Side-chain replacements in a minibinder against an Arcobacter lipocalin-like protein

The binder covers a surface rich in aromatic side chains, formed by two loops and the neighboring strands, with charged residues around its edge. The surface belongs to a lipocalin/cytosolic fatty-acid binding domain-containing protein from Arcobacter, and the binder is an 88-residue miniprotein that meets it with two helices and an N-terminal loop. Nothing here is measured: the structures are computed, and every effect on binding is a judgment drawn from how the predicted interface rates.

Target sequence: MRMLIVLLIFFLSLNAKMPQSINFVDPKLFSGTWFEIARTYNYFERDCLSPSVEYKLVDIDKFEVFNRCYDKNDTQRIIAYEGKAVSKEKNSMASIDMTYFYIFTSEYRIIYLNDYKTAVMASTDLKNIWIMSKSKDIEKDELNKILNFLDDYIDISKLIYSSHS

Starting binder: DLSDDDSDFENPELLKEFLRHVAKRAAKLAKQLAKVEAKHAKKKAKAGPGASAEEQEKIEEEFQEDAQKVMLKQFQKLNAKKLELKAR

Each variant is made from the best design so far and compared with it. Replacements are always in the binder, and they come in pairs, so an outcome belongs to the pair.

Variant 1. F18→L shrinks a first-helix residue that rests on the target's Y102. Q68→N shortens a second-helix glutamine that lies against the target's N42, Y43 and F44 and hydrogen bonds to the backbone of Y43. Where these replacements are made, predicted affinity falls steeply, and the starting design stays. The model cannot place the binder reliably, so there are no new contacts to read. Asparagine keeps the amide but is one carbon shorter and may not reach the backbone; losing the aromatic ring at 18 could also contribute.

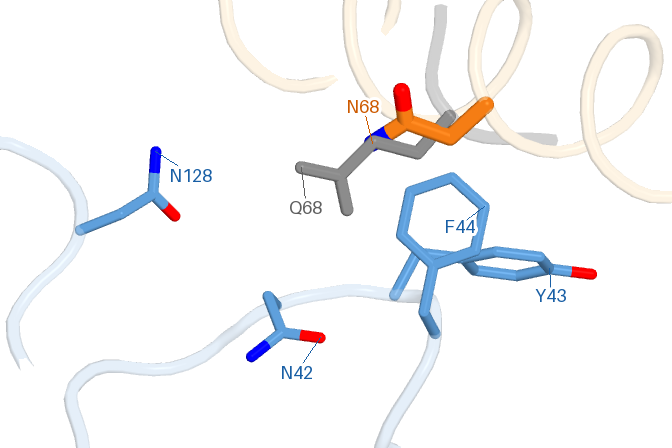
Q68→N beside the target's N42, Y43 and F44, with the old side chain in gray, the new one in orange and target residues in blue. Only one of the repeated predictions is pictured each time, with dashes for its possible hydrogen bonds; the text counts only contacts that most of the models share.

Variant 2. E60→I replaces a glutamate that only grazes the target's K127, and Q68→I replaces the glutamine bonded to the target's Y43 backbone. This binder is predicted to bind far more weakly than the best design so far, and it is dropped. Again no dependable pose emerges. An isoleucine side chain cannot form hydrogen bonds, and since E60 hardly meets the target, position 68 is the likelier cause.

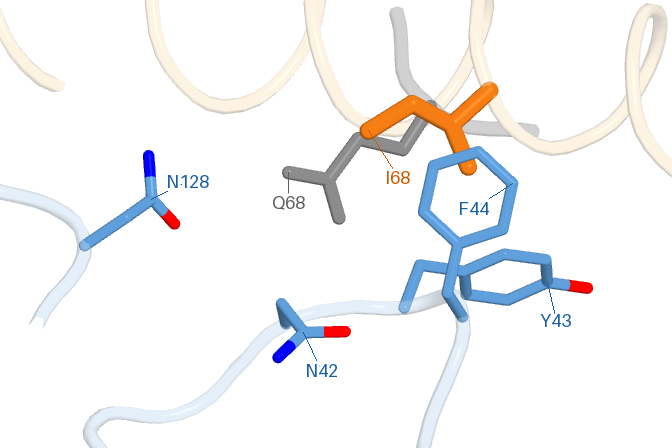
Q68→I with the target's N42, Y43, F44 and N128.

Variant 3. A26→N enlarges a first-helix residue just within reach of the target's I103, while E61→S removes a second-helix salt bridge to the target's K158. Once both are in the sequence, affinity is expected to be about the same, and neither is kept. N26 hydrogen bonds to the backbone of the target's Y102, S61 has no lasting contact, and the binder's L29 moves from the target's F104 to I103. The new bond may offset the lost bridge, or both may matter little.

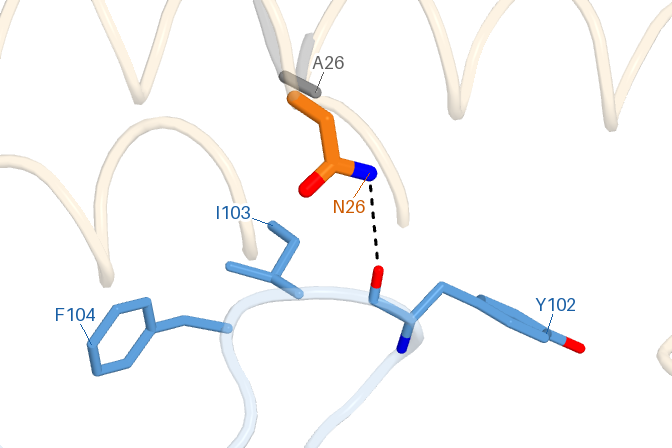
A26→N near the target's Y102, I103 and F104.

Variant 4. D6→T takes away the N-terminal loop's salt bridge to the target's K84. E65→V changes a second-helix glutamate that lies against the target's Y41 and Y43. The pair has a roughly neutral influence on predicted binding and is not carried forward. T6 makes no stable contact, and V65 holds on to Y41 alone. Exposed salt bridges compete with water and often add little, which may explain why this one can go.

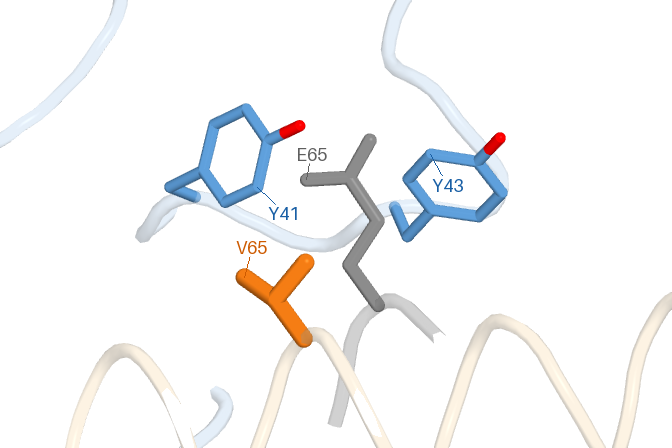
E65→V beside the target's Y41 and Y43.

Variant 5. A26→I puts a branched hydrophobic group where alanine skims the target's I103, and E57→M replaces the other second-helix glutamate paired with the target's K158. The computed verdict is a probable impairment, so the starting design remains. I26 now packs against I103, while M57 scarcely reaches K158. The lost charge pair may outweigh the added packing, or isoleucine may be an awkward fit at 26; this variant cannot separate the two.

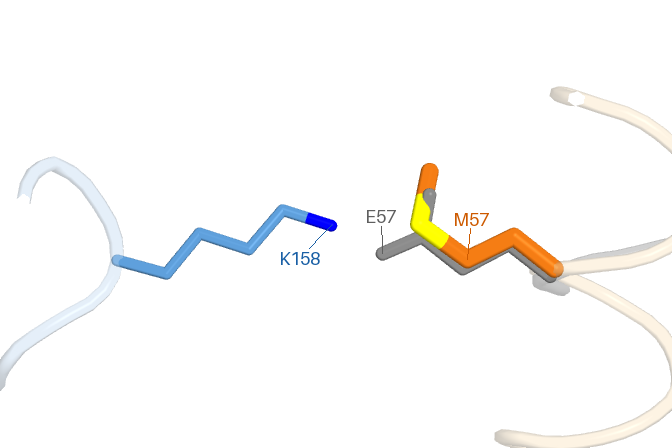
E57→M next to the target's K158.

Variant 6. Q32→G in the first helix and A67→S in the second change residues with no regular contact with the target. With these replacements, predicted affinity is essentially preserved, and they are set aside. Neither new residue reaches the target, though the binder's L29 gains contact with the target's I103. Glycine tends to destabilize helices, but no cost is evident here.

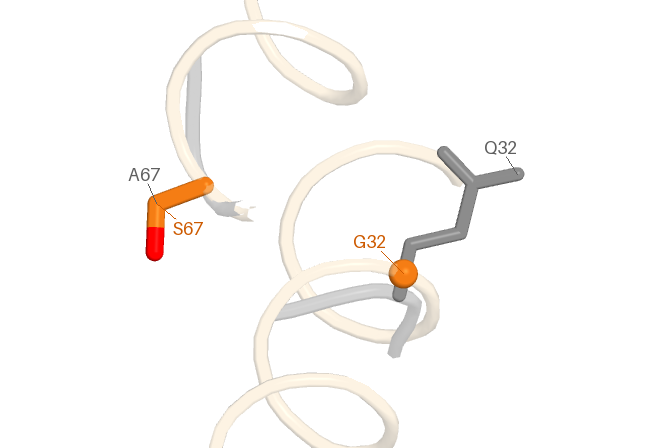
Q32→G and A67→S, with no target residue close enough to be drawn.

Variant 7. V22→T adds a hydroxyl at a first-helix position that rests on the target's Y102. L72→S trims a second-helix leucine lying against the target's Y43, F44 and Y81. This binder is predicted to bind more strongly and becomes the best design so far. The pose shifts: S72 still meets Y43 and F44, and T22 lightly brushes the target's F101 and I103. Elsewhere, the binder's D8 forms a salt bridge with the target's K84, its L19 settles on Y102, and its N79 hydrogen bonds to the backbone of the target's A80. A smaller residue at 72 may let the helices seat differently, so that the gain comes from positions that were never changed.

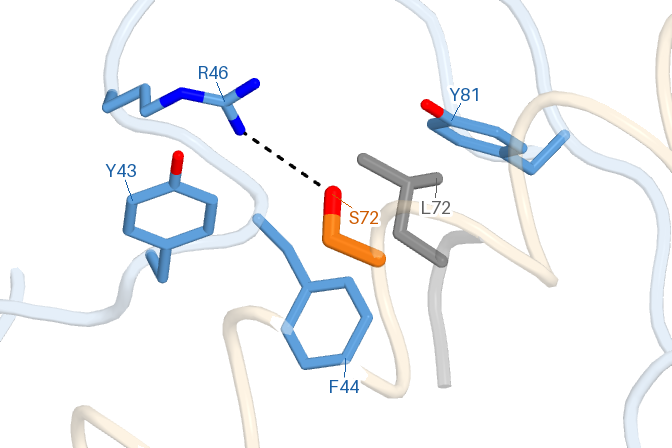
L72→S among the target's Y43, F44, R46 and Y81.

Variant 8. E65→L replaces a glutamate that, in the new pose, touches and hydrogen bonds to the target's Y41. K82→R changes a lysine late in the second helix that pairs with the target's E82 and lies on its F101. Once these are in place, affinity is expected to be higher, and both are carried forward. L65 packs on the target's Y43. R82 keeps the salt bridge and the F101 contact and also packs against E82, while the binder's M71 leaves the target's F44. Leucine suits a tyrosine ring, and arginine's flat, charged end suits a site with both a carboxylate and an aromatic ring. Either could account for the gain.

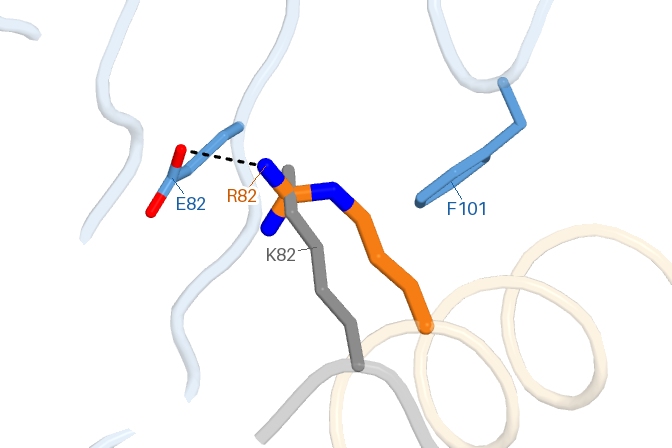
The binder's K82→R with the target's E82 and F101.

Variant 9. K69→T shortens a lysine lying along the target's Y43. F75→S removes a second-helix ring surrounded by the target's F44, Y81, Y100, F101 and F104. Together they strongly disfavor predicted binding, and the best design so far is unchanged. The model finds no trustworthy arrangement for the complex. Serine would leave the aromatic pocket largely empty, which is the most plausible cause, although the change at 69 may add to it.

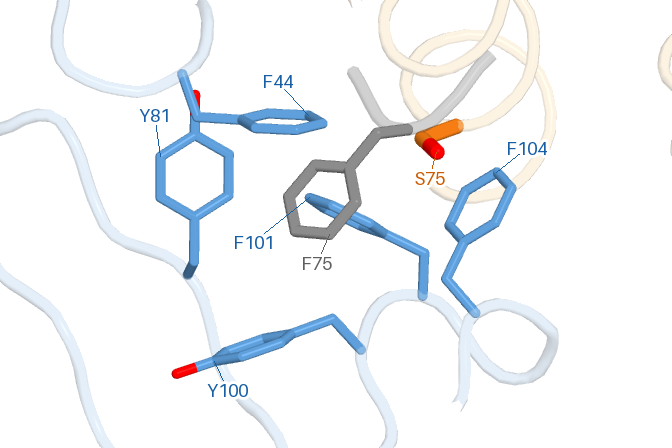
F75→S amid the target's F44, Y81, Y100, F101 and F104.

Variant 10. Q64→L alters a second-helix residue that grazes the target's F11. N79→Q lengthens the asparagine that bonds to the target's A80 backbone and touches its Y81 and F101. The prediction is a probable setback, and the pair is discarded. L64 packs on the target's K127, Q79 keeps the asparagine's contacts, and the binder's Q68 gains the target's N42. The contacts do not explain the decline.

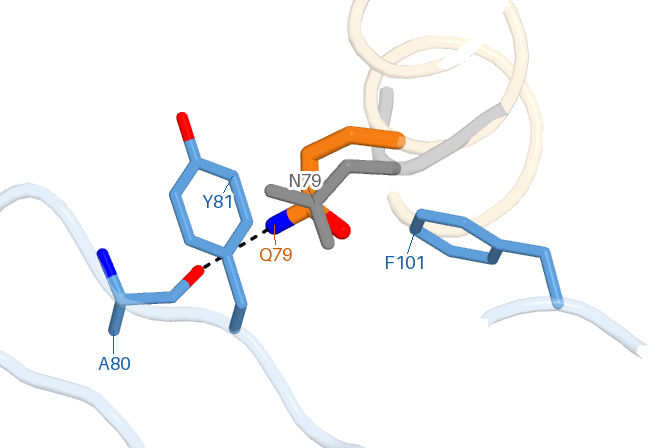
N79→Q beside the target's A80, Y81 and F101.

Variant 11. L19→V shortens a first-helix contact with the target's Y102. S72→V replaces a serine that, in the best design so far, touches the target's Y43 and F44 and hydrogen bonds to its R46. Where both are made, modelled affinity drops sharply, so neither is kept. V19 loses hold of the target, and V72 keeps the aromatic contacts without the hydrogen bond. The pose shifts, bringing the binder's L2, L29 and Q68 new contacts but pulling its N79 from the target's A80 and Y81 and its F18 from F101. The replacements appear to undo much of the seating gained in variant 7.

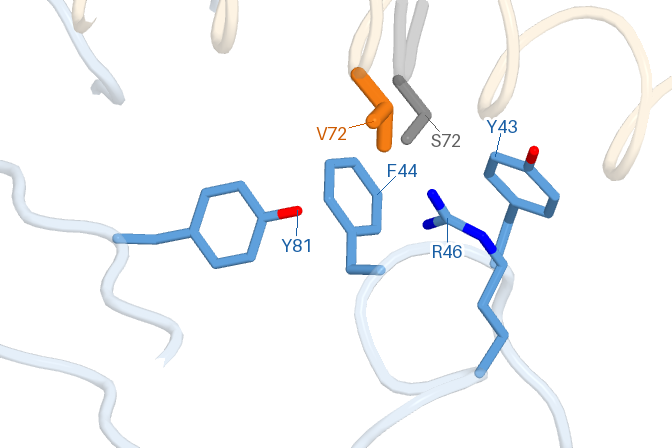
S72→V with the target's Y43, F44, R46 and Y81.

Variant 12. L78→V shrinks a second-helix leucine resting on the target's F101 and I103, and R82→N replaces the arginine that meets the target's E82 and F101. This binder is computed to bind more weakly than the best design so far, which stands. V78 touches F101 and F104, N82 retains only F101, and the binder's M71 loses F104. A short, neutral asparagine cannot form the salt bridge, a likely cost, and valine's poorer fit in a helix may be another.

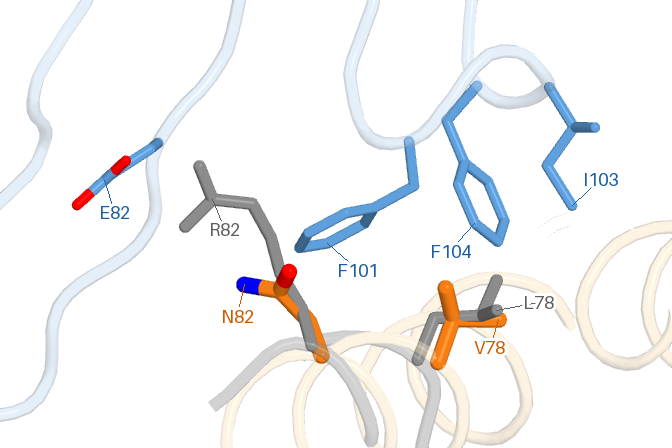
L78→V and R82→N near the target's E82, F101, I103 and F104.

Variant 13. Q74→L changes a second-helix residue at the fringe of the target's F104, and N79→Q again extends the side chain bonded to the target's A80 backbone. With both in the sequence, affinity is expected to be lower, and they are dropped. L74 packs on F104, Q79 keeps its contacts, and the binder's L2 and L15 reach the target's Y102. However, the binder's A26 and L78 come off I103, and R82 no longer packs against the target's E82. Both variants containing Q79 rank lower, hinting that the extra carbon disturbs the fit even though the hydrogen bond survives.

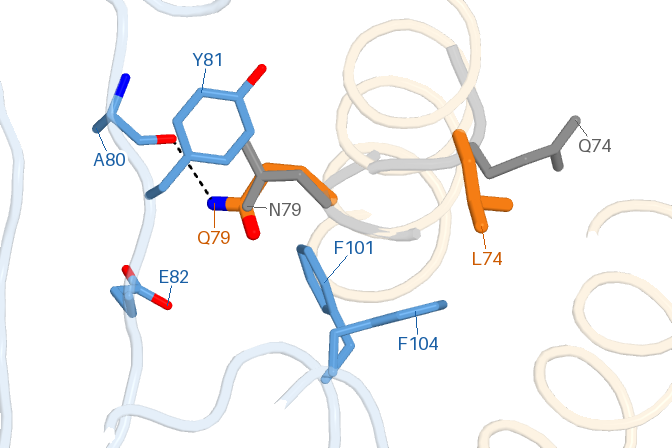
N79→Q and Q74→L with the target's A80, Y81, E82, F101 and F104.

Variant 14. L33→I reshapes a first-helix residue that touches the target's L7. Q68→L replaces the glutamine that lies on the target's Y43 and F44 and bonds to the Y43 backbone. These replacements heavily disfavor binding in the model and are not retained. The pose shifts, I33 loses contact, and L68 keeps the packing but not the hydrogen bond. Asparagine, isoleucine and leucine at 68 have each accompanied a large predicted loss. That suggests both the length and the amide of glutamine matter, though none was tried alone.

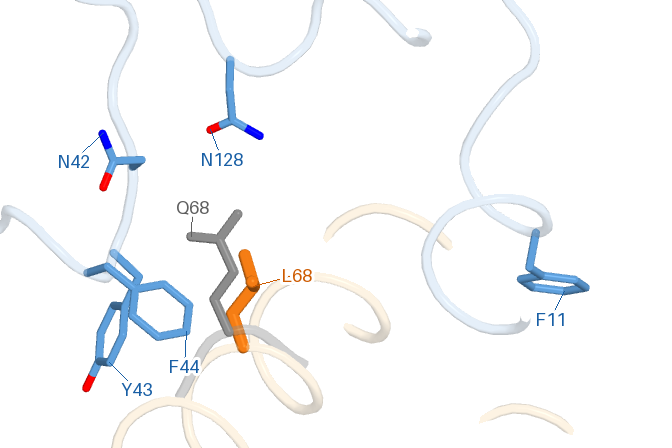
Q68→L near the target's N42, Y43 and F44.

Variant 15. S72→L restores the original leucine in place of the serine that meets the target's Y43, F44 and R46. F75→M puts a flexible chain where the ring sits in the target's aromatic pocket. The computed outcome is a probable impairment, and the best design so far holds. M75 touches the same residues as phenylalanine, but L72 lacks the bond to R46. The binder's Q68 and M71 gain contacts, while its F18 leaves the target's F101 and its R82 packs less against E82. The loss is milder than in the variant with serine at 75, consistent with methionine partly filling the pocket; the leucine at 72 may share the blame.

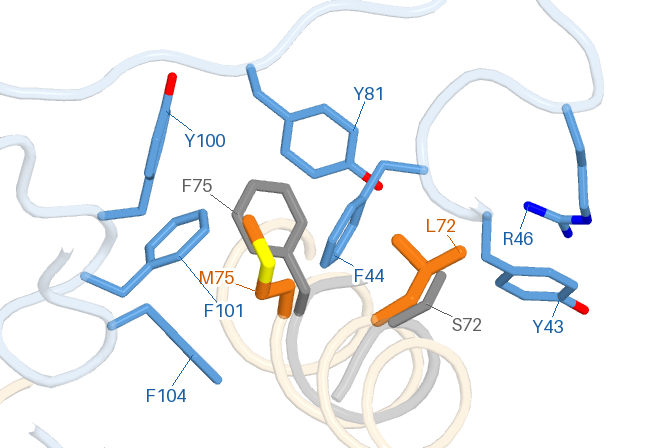
F75→M and S72→L with the target's Y43, F44, R46, Y81, Y100, F101 and F104.

Variant 16. Q76→R adds a positive charge to a second-helix position that just reaches the target's R46. L78→F enlarges the leucine on the target's F101 and I103. Where these are made, predicted affinity plunges, and both are left behind. R76 hydrogen bonds to the target's Y81 but sits close to the like-charged R46, and F78 trades I103 for Y102. The pose shifts, and despite some new contacts, the binder's F18 and R82 lose F101 and its L19 loses Y102. Charge repulsion, crowding by the larger ring, or both may be responsible.

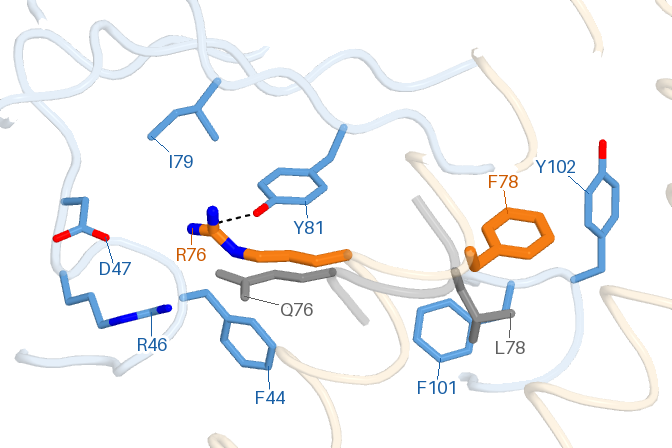
L78→F and Q76→R with the target's F44, R46, Y81, F101 and Y102.

The best design overall is variant 8, which carries V22→T, E65→L, L72→S and K82→R. It is predicted to bind better than the starting design, and its interface is modelled with confidence.

Final binder: DLSDDDSDFENPELLKEFLRHTAKRAAKLAKQLAKVEAKHAKKKAKAGPGASAEEQEKIEEEFQLDAQKVMSKQFQKLNAKRLELKAR

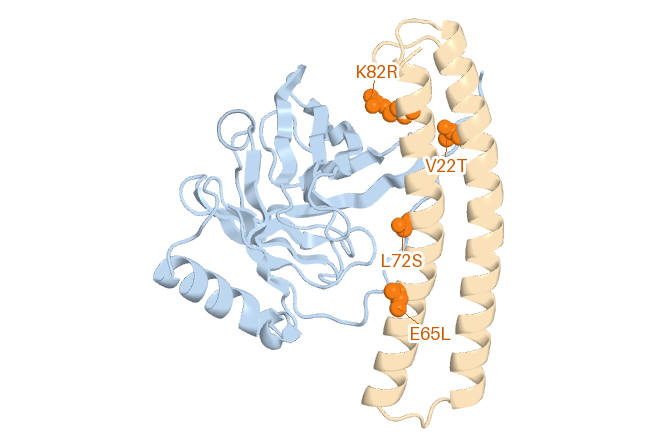
The whole final complex, with the target in pale blue, the binder in pale orange and the side chains that differ from the start as orange spheres.

Against this target, the predictions favor a second helix anchored by a large hydrophobic residue at 75, preferably phenylalanine, among the target's F44, Y81, Y100, F101 and F104. They favor glutamine at 68 and asparagine at 79, whose amides reach the backbone of the target's Y43 and A80. A small polar serine suits 72, near the target's R46, and a long positive side chain suits 82, opposite the target's E82. Leucine is favored at 78 and fits at 65, on the target's Y43. On the first helix, the binder's F18, L19, T22 and A26 cover the target's loop from F101 to I103, and its L29 and L33 rest on the target's L7.

The predictions argue against emptying the aromatic pocket, replacing Q68, lengthening N79, putting a hydrophobic residue at 72, resizing L78 or placing a positive charge beside the target's R46, with the caution that each was seen alongside a second replacement. An added hydrophobic contact at the rim is no assurance of a predicted gain, and what the models seem to reward is side chains sized to let the whole binder seat well.